# Minibinder substitutions against a grass leucine-rich repeat protein

The target is a protein from the grass family (Poaceae) with a plant-type leucine-rich repeat N-terminal domain, and the sequence used may be only part of it. The site lies near the end of this sequence, where a short helix and a strand sit among loops.

Target sequence: MGSAAAARTPWALQLGVALAFLLATTCHGLNHEGWLLLTLRKQIVDTFHHLDDWNPEDPSPCGWKGVNCSSGSTPAVVSLNLSNMNLSGTVDPSIGGLAELTNLDLSFNGFSGTIPAEIGNCSKLTGLNLNNNQFQGTIPAELGKLAMMITFNLCNNKLFGAIPDEIGNMASLEDLVGGD

Starting binder, 76 residues: MKIFELKGLKRLKSDFEESFDINGVTVIAYQGKLAGEPRYIVNVENKNGKSSLKIFKDKEEAEKYVEKLKKEAEAA

Backbone model:
């Protein structure tokens, strides 16, 4: 692992020790957030083909259905709205890698499994709508890290247990909706 | 399943305190804390188990919301 090898792995053309995997990844051109979203899609069952435009050949996900990006020189995913698209499957932890996400709306689908604790890594989140799905388990305490959360809707799922005390740390919270 | 019992919200002594149960709608209004800051909290529970918790920084806005809920419950 010499210094010449490190100098020849530029950020745009990364060459790792797993040559076939890294070369395939870097040749697509899709940015990091696009790959996070494709990882998310792998766990989604999309029988009505709402997400077919999520194409790895695109340079960014900003034109994809349900995806909105910030303006400026380095657009980032700030909104993911997949509401009412007849989706099922589970929500992959890769959602936590969308560092600039402010709105996540997965409402009115058939999503199952647990709410990923990694949503707590989306520190700019102001709206979280998971209502009317099949989510089960408890509310992750990690969501209490979301200090900018204003609206938090979990009604009509299969969740159980008490709201974690950490939710009391959501200083901006104005609206919390639950129950069946 | 009850979702809206926030054990971390300490109830403060205040004149913002009201509860009523009208036509299957239960409303509990009180002052508490969220992240160490005083807040005016209005908890609404319908007879079907759906719950909401509205949190206000402004007492007058919370009072207006409670009045609205009371009128709506009485009209049902």
């Amino acid at each position: 692992m010499g210094s010449a090898a490190a100098a020849r792995t530029p950020w745009a053309l990364q060459l790792g020790v797993a040559l076939a995997f890294l070369l395939a990844t870097t040749c697509h051109g899709l940015n990091h957030e696009g790959w996070l979203l494709l990882t998310l899609r792998k766990q989604i069952v999309d029988t009505f083909h709402h997400l077919d435009d999520w194409n790895p050949e695109d340079p960014s996900p900003c034109g994809w259905k349900g995806v909105n990006c910030s303006s400026g020189s380095t657009p980032a995913v700030v909104s993911l709205n997949l509401s009412n698209m007849n989706l099922s499957g589970t929500v992959d932890p890769s959602i936590g890698g969308l560092a600039e996400l402010t709105n996540l709306d997965l409402s009115f689908n058939g999503f199952s499994g647990t709410i990923p604790a990694e949503i707590g890594n989306c520190s700019k989140l102001t709206g979280l709508n998971l209502n009317n799905n099949q989510f089960q388990g408890t509310i992750p305490a990690e969501l209490g890290k979301l200090a900018m959360m204003i609206t938090f809707n979990l009604c009509n799922n299969k969740l159980f247990g008490a709201i974690p005390d950490e939710i009391g740390n959501m200083a901006s919270l104005e609206d919390l909706v639950g129950g069946d | 399943m009850k979702i809206f019992e926030l054990k971390g919200l300490k109830r403060l002594k205040s004149d913002f305190e009201e509860s009523f149960d009208i036509n299957g709608v239960t409303v509990i209004a009180y002052q508490g804390k969220l992240a160490g800051e005083p807040r005016y909290i209005v908890n609404v529970e319908n007879k079907n188990g759906k719950s909401s918790l509205k949190i206000f920084k402004d007492k007058e806005e919370a009072e207006k919301y409670v009045e609205k809920l009371k009128k709506e419950a009485e009209a049902a």

All structures and outcomes here are computed, and none comes from an assay. Each candidate is built from, and compared with, the baseline: the best design so far, initially the starting binder. All substitutions are in the binder, and residues numbered above 76 belong to the target.

## Contacts near target Leu176 and Ala171

The first candidate combines p.Phe4Arg and p.Ala35Ser. Phe4, in the binder's N-terminal loop, lies against target Leu176 and Gly178. Ala35, in another loop, touches Asn169 and Ala171 and forms a backbone hydrogen bond with Gly168. For this variant, predicted affinity declines sharply. No reliable pose emerges, possibly because both replacements bring polar groups into close-packed positions.

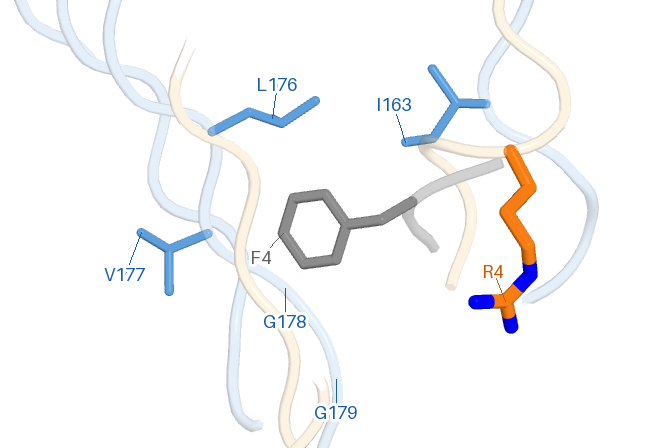
The p.Phe4Arg variant overlaid on the earlier pose near Leu176 and Gly178, with the old side chain gray, the new one orange and target residues blue. The close-ups each come from a single predicted structure, whose polar contacts are dashed; the discussion ignores those that don't recur across predictions.

Next, p.Phe4Tyr adds a hydroxyl to the ring beside Leu176, while p.Glu5Arg reverses the charge of a loop residue with no steady target contact. After these substitutions, the binder is expected to hold the target far more loosely than the baseline does. Its placement becomes uncertain. The hydroxyl may be hard to bury, although the charge reversal could also contribute.

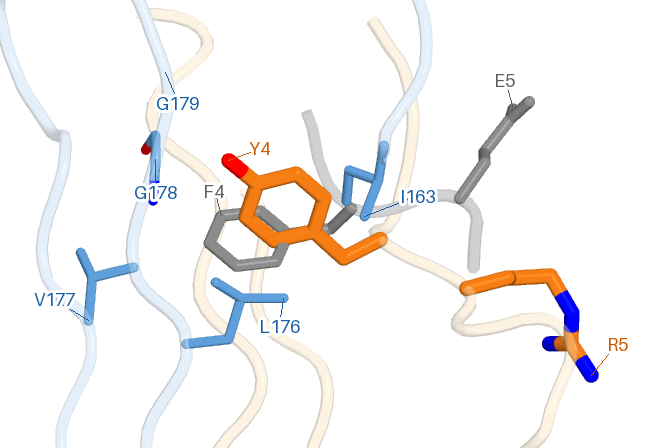
Substitutions p.Phe4Tyr and p.Glu5Arg with target Ile163, Leu176 and Gly178.

Substitution p.Glu5Asp shortens the same acidic residue, and p.Arg39Gly removes a third-strand side chain that hydrogen-bonds to the backbone of target Ala171. If both are introduced, the predicted verdict is severe impairment. The complex cannot be modelled with confidence. Glycine cannot supply that bond and may also loosen the strand.

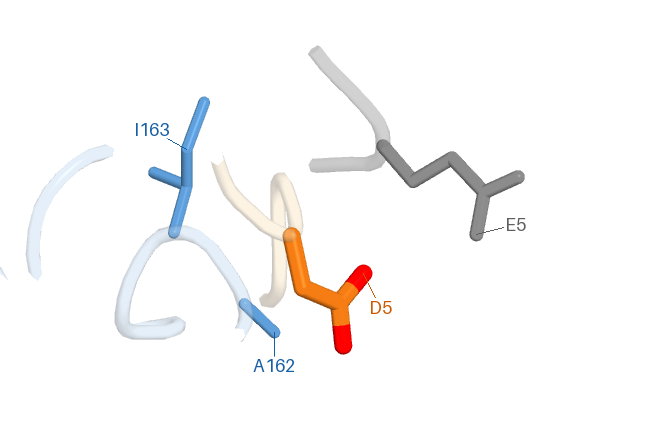
The p.Glu5Asp variant overlaid on the earlier pose beside target Ala162 and Ile163.

## The target helix and its flanks

Leu34, on the binder's second strand, nestles against target Gly168, Met170, Ala171 and Leu173. Substitution p.Leu34Asn is paired with p.Ser52Asn, at a fourth-strand position that only grazes Leu176 and Val177. For this variant, computed affinity drops steeply. No dependable arrangement is found, plausibly because an amide suits Leu34's nonpolar surroundings poorly.

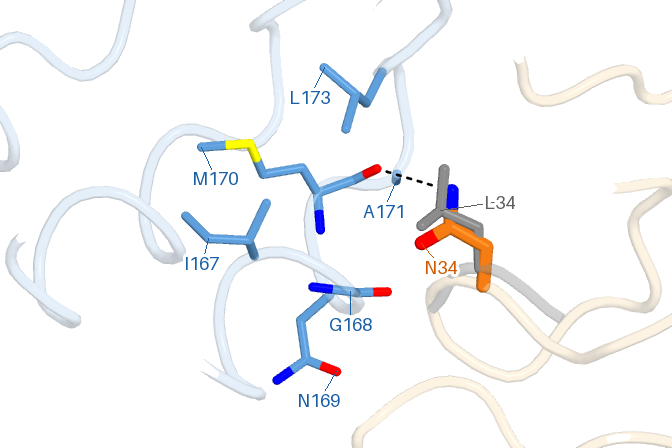
Substitution p.Leu34Asn with target Gly168, Met170, Ala171 and Leu173.

Another candidate changes that leucine through p.Leu34Lys and adds p.Ile3Leu, where Ile3 rests on target Ile163 and Gly178. The binder is then predicted to grip much more weakly than the baseline. Its position is unresolved. The isomer swap is conservative, so a charge in the hydrophobic patch is the likelier cause.

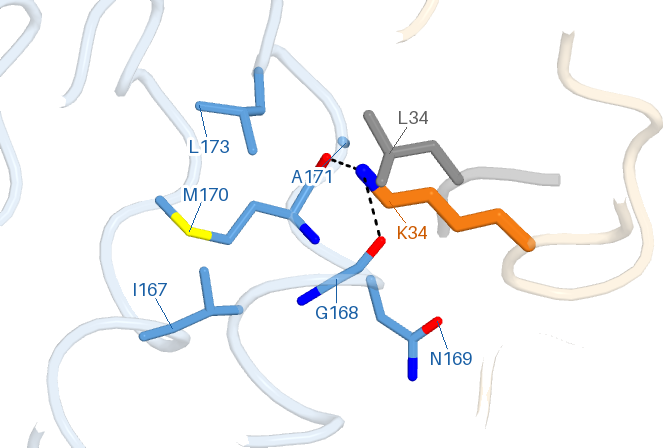
Substitution p.Leu34Lys with target Ile167, Met170, Ala171 and Leu173.

Substitution p.Leu6Tyr alters a loop residue lying on target Ile163 and Ile167, and p.Asn48Glu alters one that brushes Asp180. With both introduced, the modelled verdict is major impairment. No convincing pose remains. The tyrosine hydroxyl may lack a partner among the isoleucines, or Glu48 may repel Asp180.

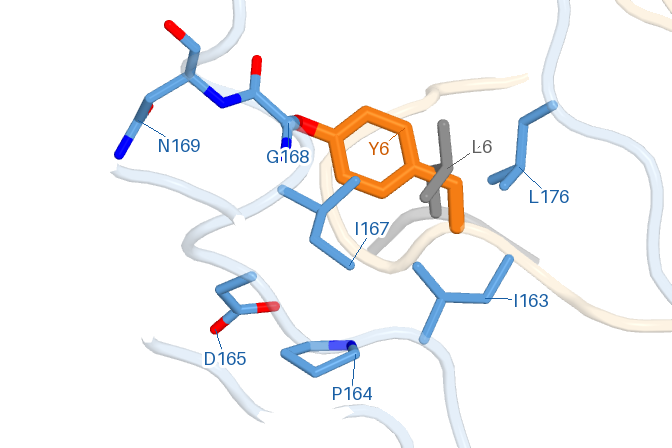
Substitution p.Leu6Tyr with target Ile163, Asp165 and Ile167.

## The N-terminal loop and the strand pairing

Binder Gly8 scarcely reaches target Asp165, while Leu53, on the fourth strand, forms a backbone hydrogen bond with Leu176. For the variant with p.Gly8Asn and p.Leu53Ile, predicted affinity holds steady. Asn8 hydrogen-bonds to the Asp165 backbone and touches Gly168, while Ile53 keeps the strand bond and packs against Leu176. Binder Ser52 and Lys54 also settle against Val177 and Asp175, respectively. The contacts do not explain the lack of gain, and the baseline stays.

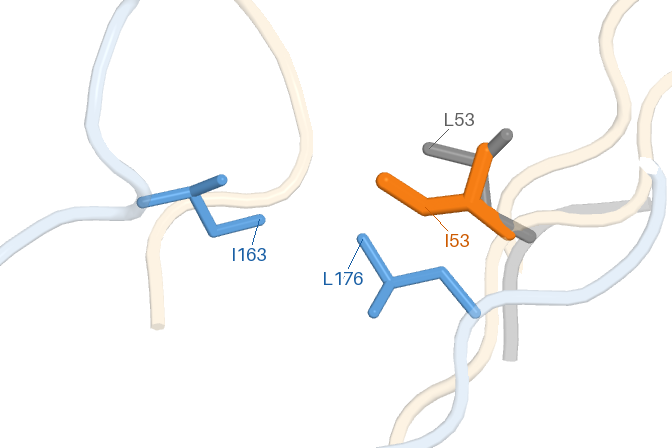
Substitution p.Leu53Ile with target Ile163 and Leu176.

Substitutions p.Phe4Ile and p.Ala35Gly remove the ring beside target Leu176 and the methyl group near Asn169 and Ala171. After this change, the expected hold is far looser than the baseline's. The binder has no well-defined placement. Isoleucine is hydrophobic, so shape may matter at position 4, or glycine may leave the other loop too flexible.

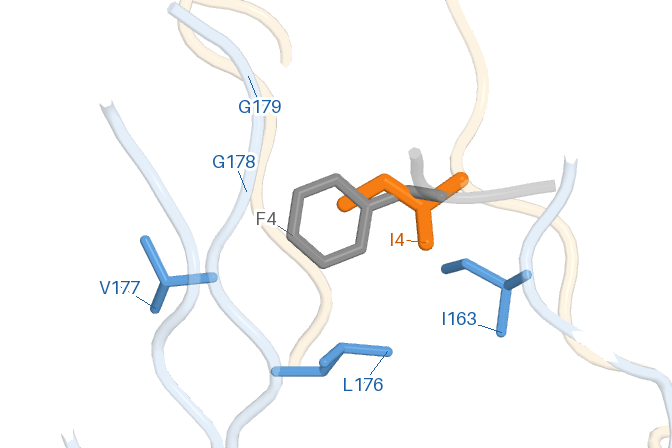
The p.Phe4Ile variant overlaid on the earlier pose near target Ile163, Leu176 and Gly178.

Binder Met1 lies on target Leu159, and Leu6 on Ile163 and Ile167. If p.Met1Gln and p.Leu6Asn are introduced, binding is predicted to suffer greatly. No trustworthy complex results, probably because the amides match these hydrophobic partners poorly.

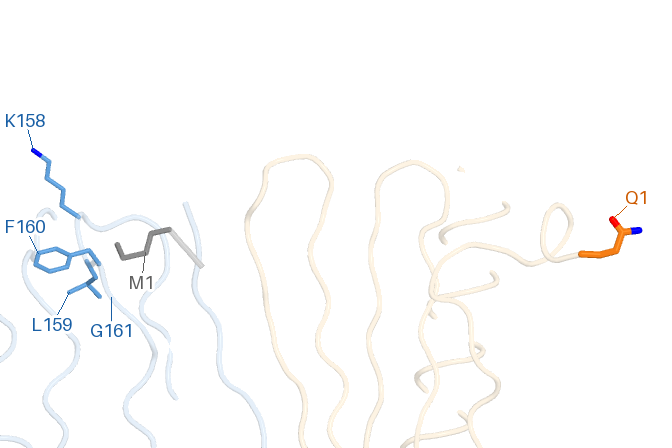
The p.Met1Gln variant overlaid on the earlier pose near target Leu159 and Gly161.

Substitutions p.Lys54Val and p.Ile55Val both fall on the fourth strand. Lys54 lightly touches target Glu174 and Asp175, while Ile55 contacts Leu173 and Glu174 and shares a backbone hydrogen bond with the latter. For this variant, modelled affinity falls markedly. The pose is uncertain. Valine suits strands, but here it removes a positive charge near acidic residues and shortens a packing side chain, and either could matter.

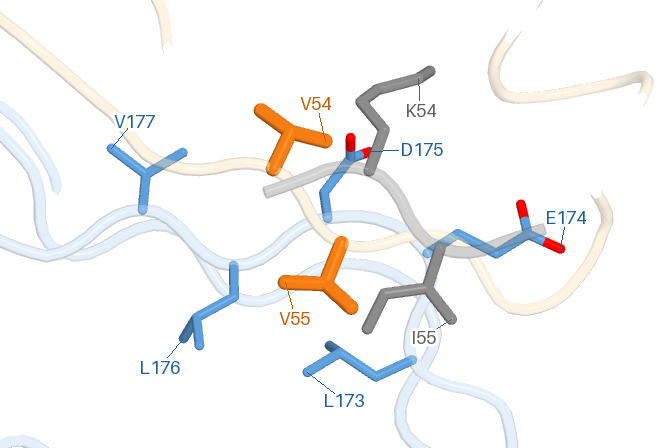
Substitutions p.Lys54Val and p.Ile55Val with target Leu173, Glu174 and Asp175.

Next, p.Met1Ala trims the side chain on target Leu159, and p.Lys54Pro replaces the lysine near Asp175. Afterwards, the binder is predicted to hold on much less tightly than the baseline. No credible docking remains. Proline probably distorts the pairing strand, and alanine offers little hydrophobic surface.

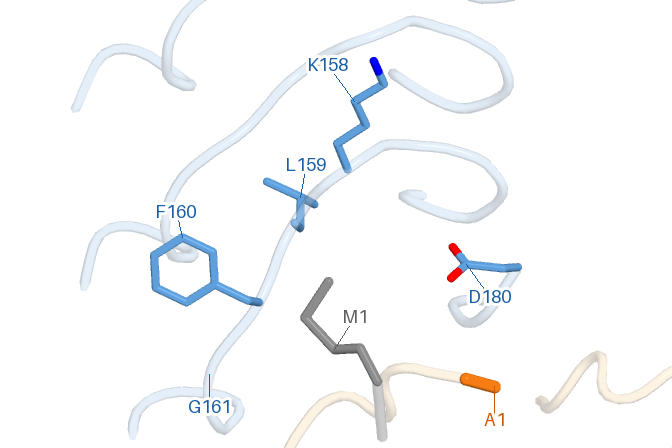
The p.Met1Ala variant overlaid on the earlier pose near target Leu159 and Gly161.

Substitution p.Leu6Phe enlarges the residue on target Ile163 and Ile167, and p.Ser52Thr adds a methyl group at the marginal contact with Leu176 and Val177. With both in place, the computed verdict is a large improvement. Phe6 keeps the isoleucine contacts and also reaches Asp165, while Thr52 remains peripheral. The ring probably fills the hydrophobic surface better, without tyrosine's hydroxyl, though threonine may also steady the strand. This candidate becomes the baseline.

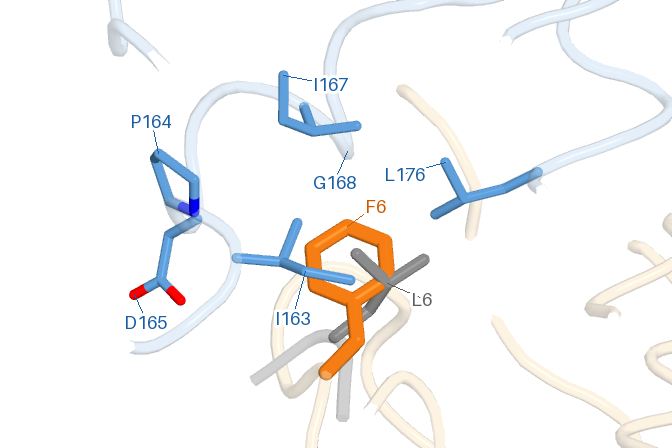
Substitution p.Leu6Phe with target Ile163, Asp165, Ile167 and Leu176.

In this baseline, Ile3 touches target Ile163, Leu176, Val177 and Gly178, and Ser51 forms a backbone hydrogen bond with Gly178. For the variant with p.Ile3Leu and p.Ser51Glu, predicted affinity improves. Leu3 and Glu51 keep the same partners, so the contacts do not explain the gain. The result does suggest that p.Leu34Lys caused the earlier loss involving p.Ile3Leu. Both new substitutions are carried forward.

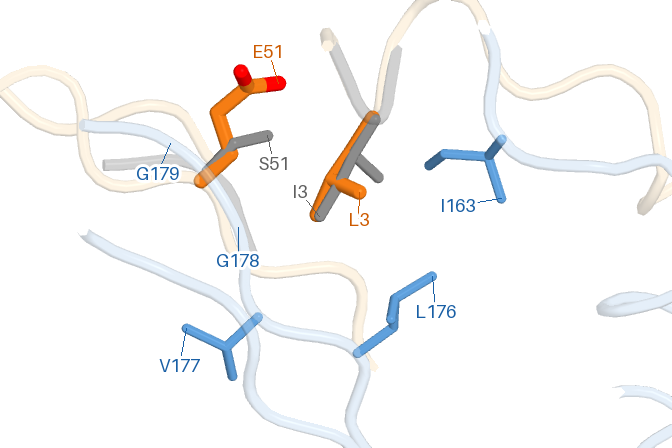
Substitutions p.Ile3Leu and p.Ser51Glu with target Ile163, Leu176, Val177 and Gly178.

## Side chains around target Asp175 and Val177

Binder Met1 now lies against target Ile139, Leu159 and Ile163, and Lys54 forms a salt bridge with Asp175. After p.Met1Phe and p.Lys54Tyr, the modelled hold is far weaker than the baseline's. No reliable pose is obtained. Tyrosine cannot form the salt bridge, and a rigid ring may fit less well than flexible methionine.

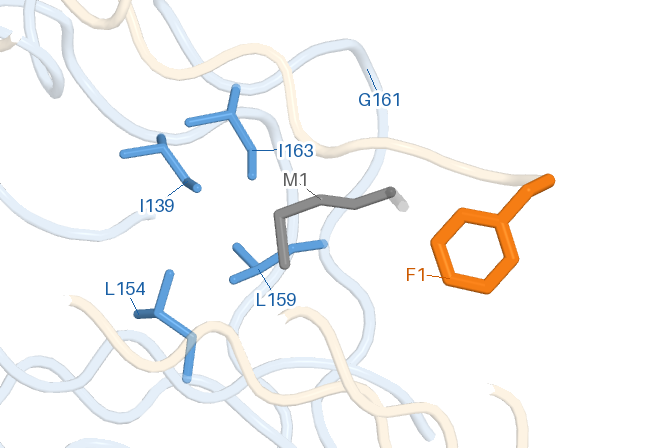
The p.Met1Phe variant overlaid on the earlier pose near target Ile139, Leu159 and Ile163.

Substitution p.Phe6Leu reverts the ring that contacts target Ile163, Ile167 and Leu176, while p.Lys54Glu reverses the charge facing Asp175. If both are introduced, heavy impairment is predicted. The binder can no longer be placed confidently. Because the starting design docks with Leu6, repulsion between Glu54 and Asp175 probably adds to any loss of packing.

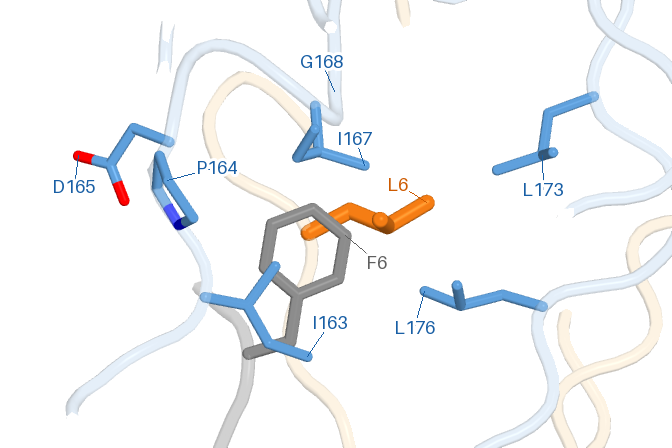
The p.Phe6Leu variant overlaid on the earlier pose near target Ile163, Ile167 and Leu176.

Substitution p.Asn48Tyr changes the loop residue skimming target Asp180, and p.Ile55Gln changes the strand residue against Leu173 and Glu174. For this variant, expected affinity declines steeply. The geometry of the complex is unclear. Glutamine may cover Leu173 poorly, although the bulky tyrosine could also interfere.

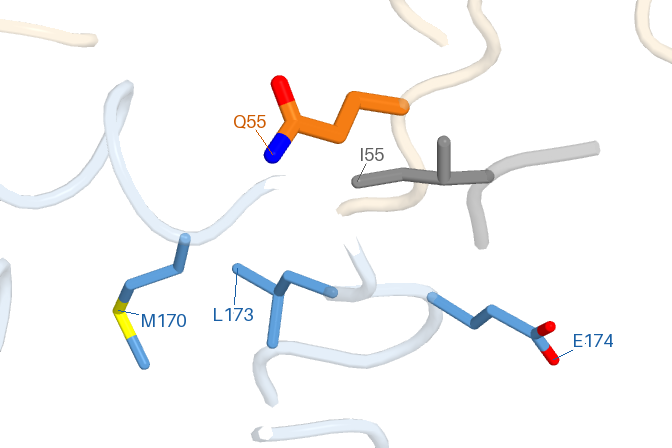
Substitution p.Ile55Gln with target Met170, Leu173 and Glu174.

Binder Lys50 leans on target Val177, and Thr52 grazes Leu176 and Val177. After p.Lys50Met and p.Thr52Ser, the binder is predicted to hold about as tightly as the baseline, which is retained. Met50 and Ser52 keep those contacts. Lys54 gains packing against Asp175, while Leu3 loses Val177 and Gly178. Position 50 seems not to need a charge, and the tolerated return to serine points to Phe6 as the main source of the earlier large gain.

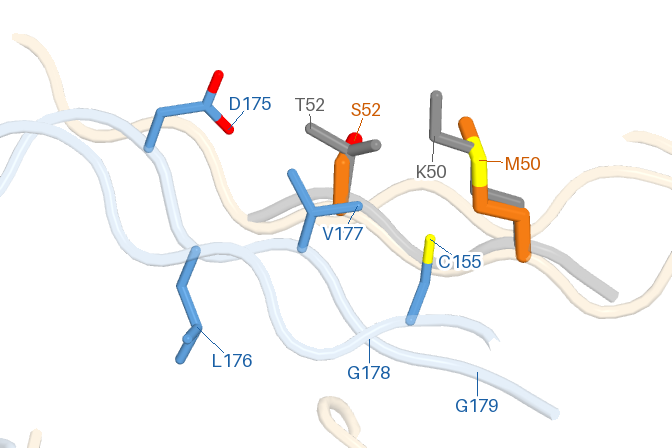
Substitutions p.Lys50Met and p.Thr52Ser with target Asp175, Leu176 and Val177.

## What the target wants from a binder

The best design carries p.Ile3Leu, p.Leu6Phe, p.Ser51Glu and p.Ser52Thr. It has a confidently modelled interface and is predicted to bind far better than the starting binder.

Final sequence: MKLFEFKGLKRLKSDFEESFDINGVTVIAYQGKLAGEPRYIVNVENKNGKETLKIFKDKEEAEKYVEKLKKEAEAA

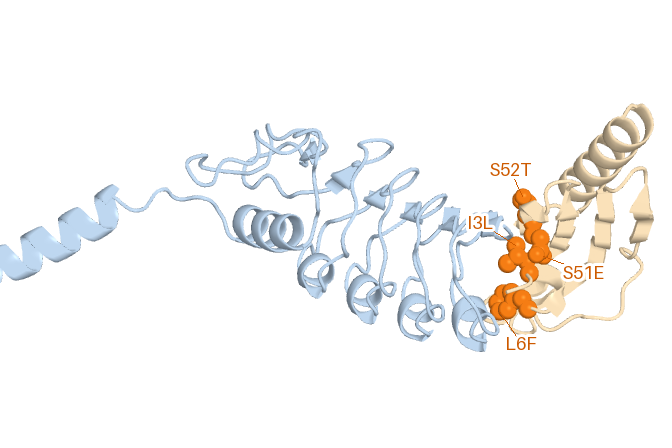
The final complex, with the target pale blue, the binder pale orange and side chains that differ from the start as orange spheres.

The predictions favor a binder strand whose backbone at positions 51, 53 and 55 pairs with target Gly178, Leu176 and Glu174. Along it, they favor Lys54 opposite Asp175 and Ile55 against Leu173, while positions 50 and 52 allow some variation.

Beside this strand, the favored side chains are hydrophobic. Met1, Leu3 and especially Phe6 cover the surface formed by target Ile139, Leu159, Ile163, Ile167 and Leu176. Leu34 meets Met170, Ala171 and Leu173, with Ala35 small and bonded to Gly168. Phe4 and Arg39 also seem worth keeping, although neither is a main contact in the final model.

Since every candidate carries paired substitutions, these assignments remain inferences. The predictions argue against polar or charged groups at positions 1, 4, 6, 34 and 55, glycine at 35 or 39, and proline, an acid or other loss of positive charge at 54.